The target is an HTH-type (helix-turn-helix) transcriptional regulator from Bdellovibrionota. Its site is mostly helical, a stretch of hydrophobic side chains interspersed with polar ones, and the starting design is a 64-residue minibinder that lays two helices against it. Nothing here is measured: the structures are predictions, and every outcome is inferred from them.

Target sequence: MSTSAPASAKKNKTVPHPELDALAERIGEFIQYWGFKRIHGKIWAHLYLSEVPLDATTLVKRLRVSKALVSFSIHDLLEYNVIREVARGRGRTVLFEANPDLTGIILNVLKLRERKMLTRITAAADHLGATAEGSLREMKVSPKKLGDMRELMNSAETVLDFVIGSGAESRDLFDGLKMMMPSAAD

Starting binder: SRRQRRDRRELAELEEEARELAERIQRRKERGEGGSPEGKRLFRRLLAVALRFFDVLRRWFASA

Predicted complex (target, then binder):
Amino acid sequence: MSTSAPASAKKNKTVPHPELDALAERIGEFIQYWGFKRIHGKIWAHLYLSEVPLDATTLVKRLRVSKALVSFSIHDLLEYNVIREVARGRGRTVLFEANPDLTGIILNVLKLRERKMLTRITAAADHLGATAEGSLREMKVSPKKLGDMRELMNSAETVLDFVIGSGAESRDLFDGLKMMMPSAAD
Amino acid sequence: SRRQRRDRRELAELEEEARELAERIQRRKERGEGGSPEGKRLFRRLLAVALRFFDVLRRWFASA
């Protein structure tokens, strides 16, 4: 059970906490697997675990990174609805909190991140395929290999659609994401 | 190459397994049984199949 909070104008409650930092680091490594940056996972972890909303200044101090990096990272996280702005208090400081719908966040990340990347590859391959056949032949681009690539991208989009469309109603989805990480110590 | 042929064959098999699992999950949802232990097991299998699919796909890209 937790003890009473210490009196602490002197304790600097914004200094990094070693065990919280370690947990945030593991979450950052996990998020990096999904194509997000390590910093995104660290910010999310601090906000998710906090009992109170936090401002950007506190995040800068806890993570010991630049204001610019925190600002850009917060913008990205807001775009994906991974975090939310809290209604402003009396000052001009914006507070943030993690979106409490973990299942929705995970499905949104799959939909917006993985699917977007596959769609961009498919569009580039289609654009290349629209190039006149003579030009592709002069460059010695294999029509068969280009076709195979396009088929594989369509298959990948289909498999991703199966996962998203079948998305879990339960909170076991977080455990499922652990299975999607490379599980070895390596 | 032979590695690419094996990978394509595996990708096709994984996609078909994912399709079958998704259909079974959908049928359970239509019966109101999506949250059952069996429904959760099917989804975990679908996720494992998708993980292997994307692993093989990423290796195919890396080796091309």

Names such as F162 always denote target residues, while binder residues are given by position. Each candidate is built from and compared with the template, the best design so far.

Problem: What follows from A to V at position 18, A to Y at 22 and K to S at 29? Both alanines, on the first helix, touch F162, and the lysine grazes G165, S166 and G167.

Solution: The candidate ties in silico, so the template stays. Valine adds V159, tyrosine keeps F162, and serine makes no lasting contact. There seems to be room for these larger side chains, but no net reward.

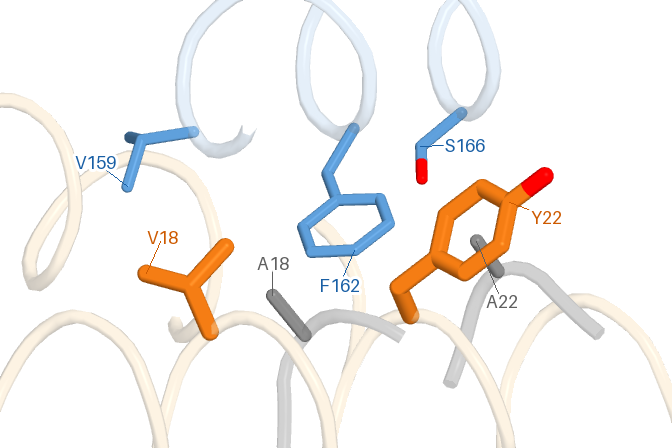
A to V at 18 and A to Y at 22 near V159, F162 and S166, with old side chains gray, new ones orange and target residues blue. Each close-up shows one of several predicted models, with close polar atoms joined by dashes; some don't hold up in repeat predictions, and the text doesn't count them.

Problem: On the second helix, position 46 rests against F162 and V163, and position 57 against M153. How do L to Y at 46 and L to I at 57 fare?

Solution: The pair is expected to hurt and is dropped. The complex cannot be placed reliably, so contacts offer no explanation. Tyrosine may be too bulky, or the β-branched isoleucine may suit the helix poorly.

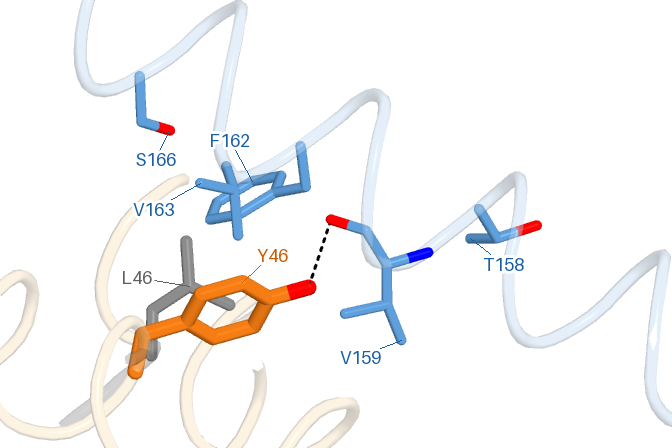
L to Y at 46 near V159, F162 and V163.

Problem: Position 43 covers S166, G167, A168 and L173, while position 60 covers M149 and L152. What happens with F to H at 43 and W to V at 60?

Solution: This candidate underperforms in silico and is set aside. Histidine hydrogen-bonds to the S166 backbone but loses the other neighbors, and valine only brushes L152. Reduced hydrophobic cover at both ends of the helix is the likely cost.

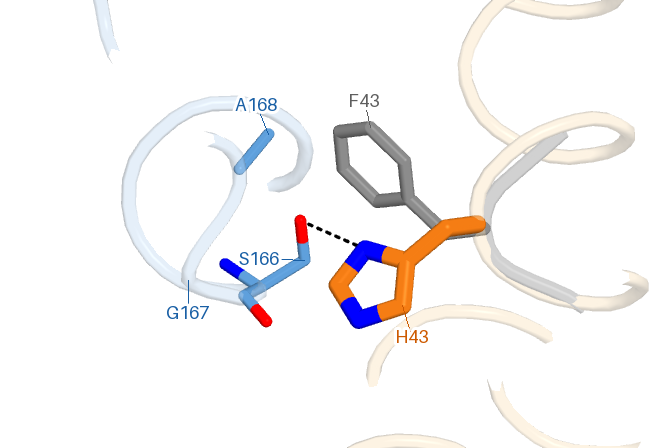
F to H at 43 near S166, G167 and A168, with the old binder overlaid on the new pose.

Problem: Consider E to H at position 15 and R to N at 52. The glutamate hydrogen-bonds to S155 and touches V159, whereas the arginine has no regular partner. What is the effect?

Solution: The candidate outperforms in silico and becomes the template. Histidine keeps those contacts and adds T158, while asparagine stays clear of the target. A usually neutral ring may suit this partly hydrophobic surface better than a carboxylate, though either mutation could be responsible.

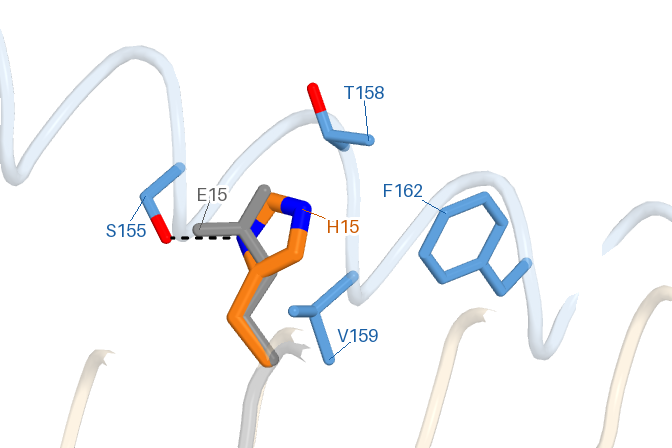
E to H at 15 near S155, T158 and V159, with the old binder overlaid on the new pose.

Problem: What about A to M at position 18, R to K at 44 and F to H at 53? The alanine now meets V159 and F162, the arginine skims M180, and the phenylalanine lies against S155, A156 and V159.

Solution: These mutations are expected to hurt badly, and none is kept. With no dependable model of the complex, the cause is uncertain. Crowding at 18 and lost hydrophobic character at 53 are both plausible.

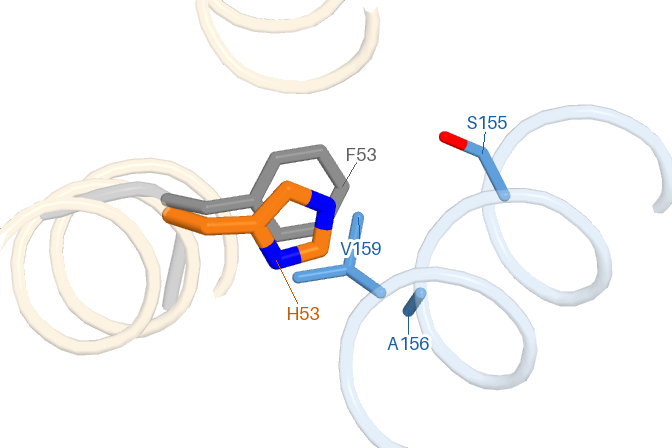
F to H at 53 near S155, A156 and V159, with the candidate overlaid on the earlier pose.

Problem: Positions 18 and 53 both touch V159, from different helices. How does the design respond to A to Y at 18 with F to W at 53?

Solution: It underperforms by a wide margin in silico, leaving the template unchanged. The binder's placement is again uncertain, but two enlarged side chains may be competing for the space around V159.

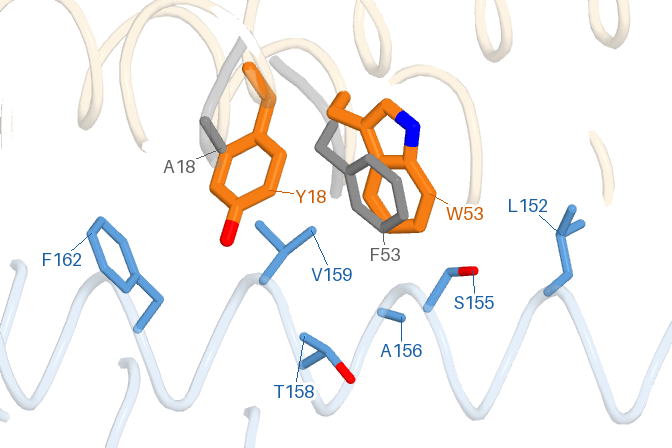
F to W at 53 and A to Y at 18 near S155, A156, V159 and F162.

Problem: What comes of H to L at position 15 and A to L at 18? The histidine engages S155, T158 and V159, and the alanine touches V159 and F162.

Solution: The change is expected to hurt and is discarded. The binder shifts, leaving position 15 touching only S155 and position 18 only V159, while position 19 leaves F162. Leucine cannot hydrogen-bond to S155, which may matter, as may the bulk at 18.

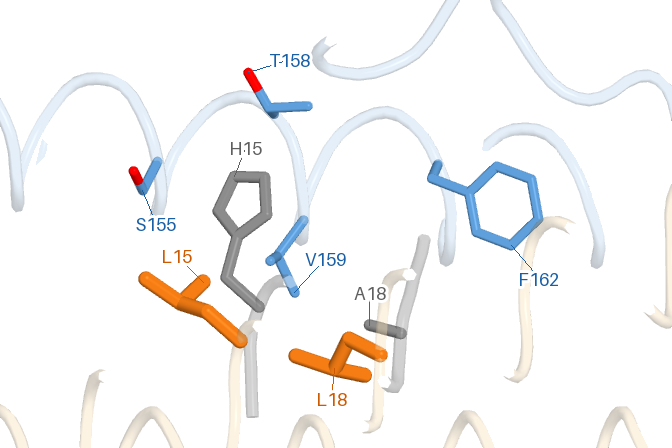
H to L at 15 and A to L at 18 near S155, T158, V159 and F162.

Problem: Take A to M at position 48, F to Y at 53 and D to A at 55. Position 48 has no stable contact, 53 touches S155, A156 and V159, and 55 hydrogen-bonds to Y33. How does this combination do?

Solution: It outperforms in silico, and all three mutations enter the template. Tyrosine keeps the ring contacts and adds hydrogen bonds to S155 and the A156 backbone. Methionine reaches W34, alanine sits against Y33 and W34, and the asparagine at 52 now hydrogen-bonds to W34. The polar anchor and the nonpolar cover on the aromatic pair could each contribute.

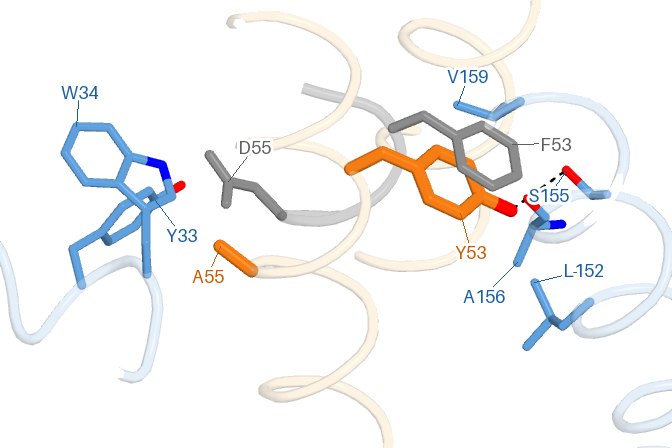
F to Y at 53 and D to A at 55 near Y33, W34, S155 and A156.

Problem: Position 35, in the binder's loop, just grazes L173, and position 48 touches W34. What do G to W at 35 and M to V at 48 do?

Solution: The result is level in silico, and the template stands. Tryptophan finds E169, while valine loses W34. Either both contacts are minor or their effects cancel.

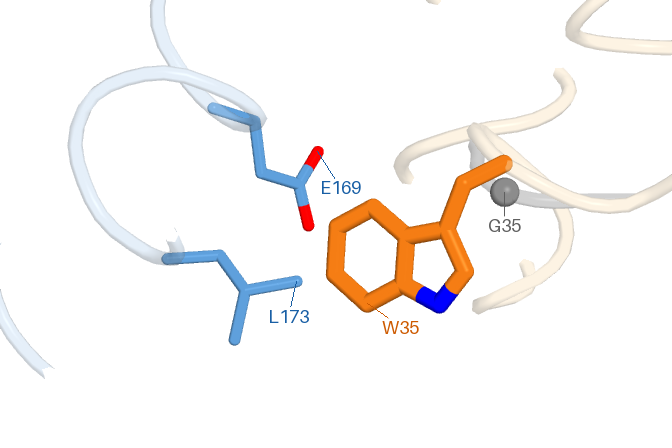
G to W at 35 near E169 and L173.

Problem: What results from A to G at position 22, beside F162, and Y to Q at 53, whose tyrosine engages S155, A156 and V159?

Solution: The candidate falls far behind in silico and is not retained. No trustworthy pose emerges. Glycine tends to weaken helices, and glutamine lacks a ring to lay against V159, so either could be the cause.

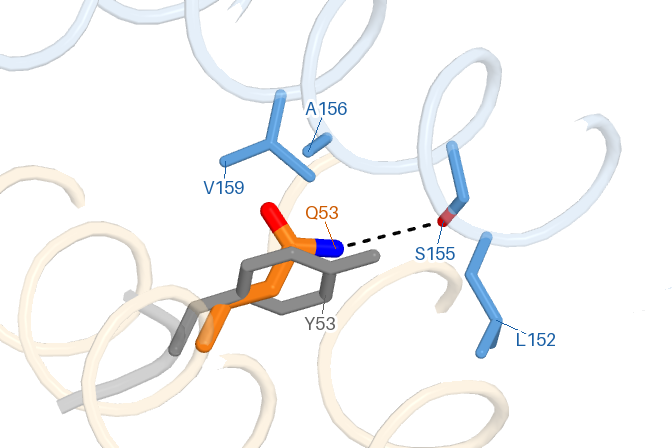
Y to Q at 53 near S155, A156 and V159.

Problem: The arginine at position 8 pairs with E151 and touches L152, and the leucine at 47 meets T103, I106 and L107. How do R to W at 8 and L to Q at 47 compare?

Solution: No real difference is predicted, so the template remains. Tryptophan trades the salt bridge for contact with D148, E151 and L152. Glutamine hydrogen-bonds to the T103 backbone and still touches I106. Neither original side chain appears essential.

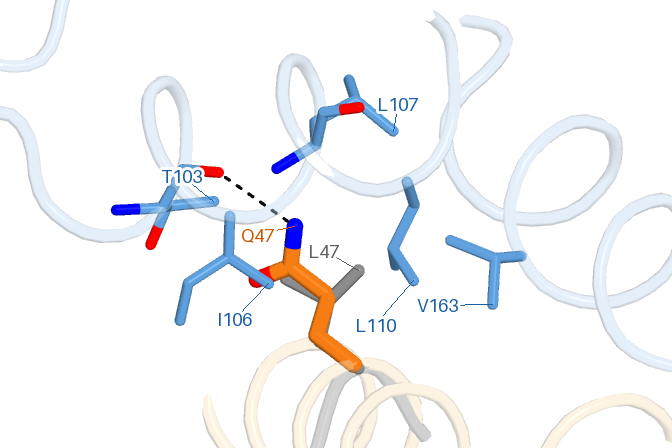
L to Q at 47 near T103, I106 and L107.

Problem: What happens with L to A at position 47, next to T103, I106 and L107, and L to M at 51, next to W34 and I106?

Solution: Together they are expected to help, and both join the template. Alanine makes only light contact, methionine extends to V109, and position 43 gains V163. Less bulk at 47 and a flexible chain at 51 may let the helix settle more snugly.

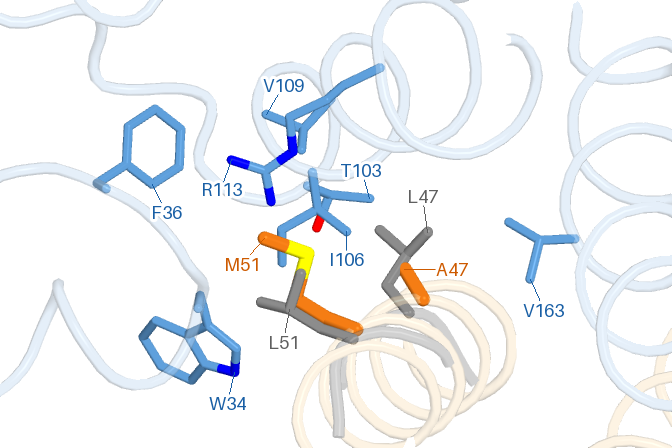
L to M at 51 and L to A at 47 near W34, T103, I106 and V109.

Problem: Position 47 now brushes T103, I106, L110 and V163, while position 53 hydrogen-bonds to S155 and A156. What is the effect of A to Q at 47 and Y to H at 53?

Solution: The pair underperforms in silico and is left behind. Glutamine again bonds to the T103 backbone. Histidine touches A156 and V159 but forms neither of tyrosine's hydrogen bonds. Since glutamine seemed tolerable earlier, position 53 is the likelier cause.

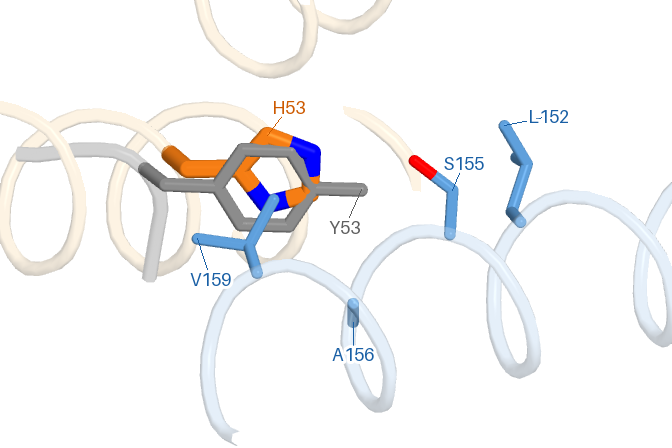
Y to H at 53 near S155, A156 and V159.

Problem: Consider A to N at position 22, M to F at 51 and Y to W at 53. The old residues contact, respectively, F162; W34, I106 and V109; and S155, A156 and V159. How does the candidate fare?

Solution: It underperforms severely in silico, so the template holds. Asparagine adds a hydrogen bond to S166, but phenylalanine keeps only W34, tryptophan loses tyrosine's hydrogen bonds, and position 50 leaves L110. The bulkier side chains may prop the helix away from the target.

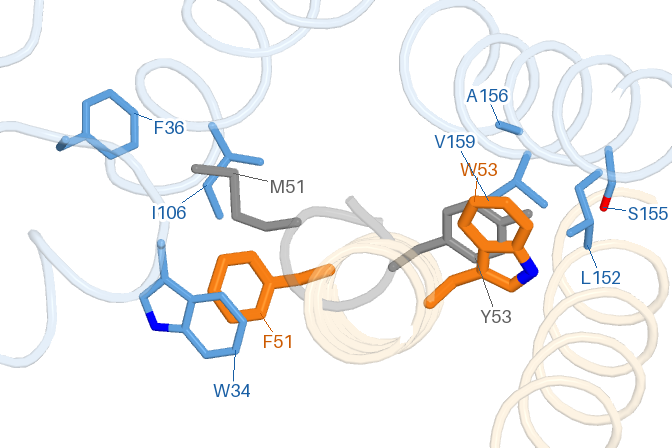
Y to W at 53 and M to F at 51 near W34, I106, S155 and V159.

Problem: Position 46 touches F162 and V163, and position 54 sits among L110, E114, L118, A156 and L160. What follows from L to F at 46 and F to Y at 54?

Solution: A large setback is predicted, and neither mutation is kept. The binder shifts, and position 46 adds S166. Tyrosine bonds to the backbone of A156 and L160 but leaves L110, E114 and L118. Its hydroxyl probably suits this largely hydrophobic pocket poorly, though the ring at 46 may also displace the binder.

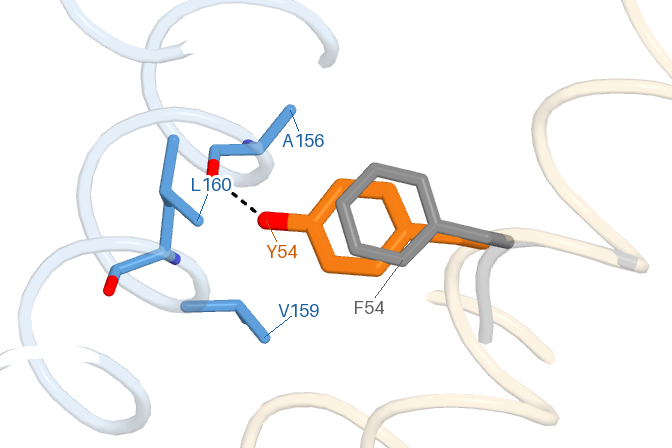
F to Y at 54 near A156, V159 and L160, with the old binder overlaid on the new pose.

Problem: What about L to Y at position 11, which touches L152, and H to L at 15, which engages S155, T158 and V159?

Solution: These mutations are expected to hurt and are dropped. Tyrosine keeps L152, but leucine retains only T158, and position 53 loses its hydrogen bonds. Both candidates with leucine at 15 trail their templates, suggesting that S155 prefers a polar partner.

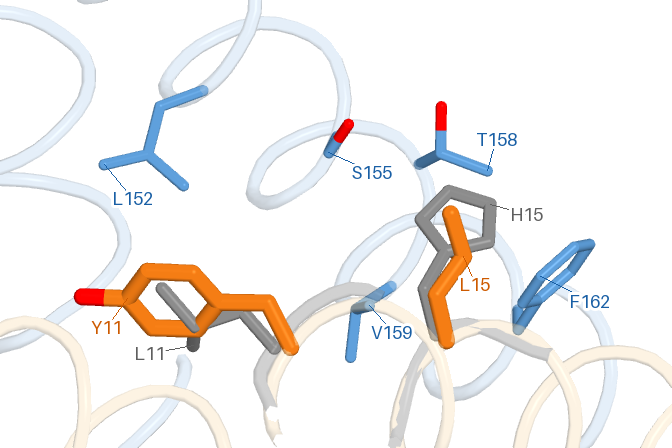
H to L at 15 and L to Y at 11 near L152, S155, T158 and V159.

The best design overall is the template formed by L to A at 47 and L to M at 51. It also carries histidine at 15, methionine at 48, asparagine at 52, tyrosine at 53 and alanine at 55. It far outperforms the start in silico, and its interface is predicted with confidence.

Final binder: SRRQRRDRRELAELHEEARELAERIQRRKERGEGGSPEGKRLFRRLAMVAMNYFAVLRRWFASA

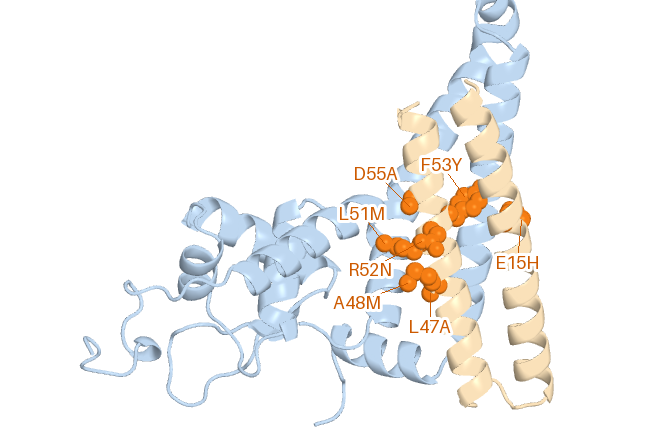
The whole final complex, with the target pale blue, the binder pale orange and side chains that differ from the start as orange spheres.

Because the mutations come in groups, lessons about single positions remain inferences. The predictions favor a hydrophobic second helix, with phenylalanine at 54 between L110, L118 and L160, phenylalanine at 43 and leucine at 46 near V163, and leucine at 57, tryptophan at 60 and phenylalanine at 61 over M149, L152 and M153. Beside this core, they favor histidine at 15 and tyrosine at 53, which hydrogen-bond to S155 while covering V159. Around W34 and I106, they favor alanine at 47 and 55, flexible methionine at 51 and asparagine at 52. Positions 8, 35 and 48 look more forgiving.

The predictions disfavor anything larger than valine at 18, aromatic rings at 46 or 51, leucine at 15, a hydroxyl at 54, and histidine, glutamine or tryptophan at 53. Above all, they discourage gaining a hydrogen bond at the expense of hydrophobic fit.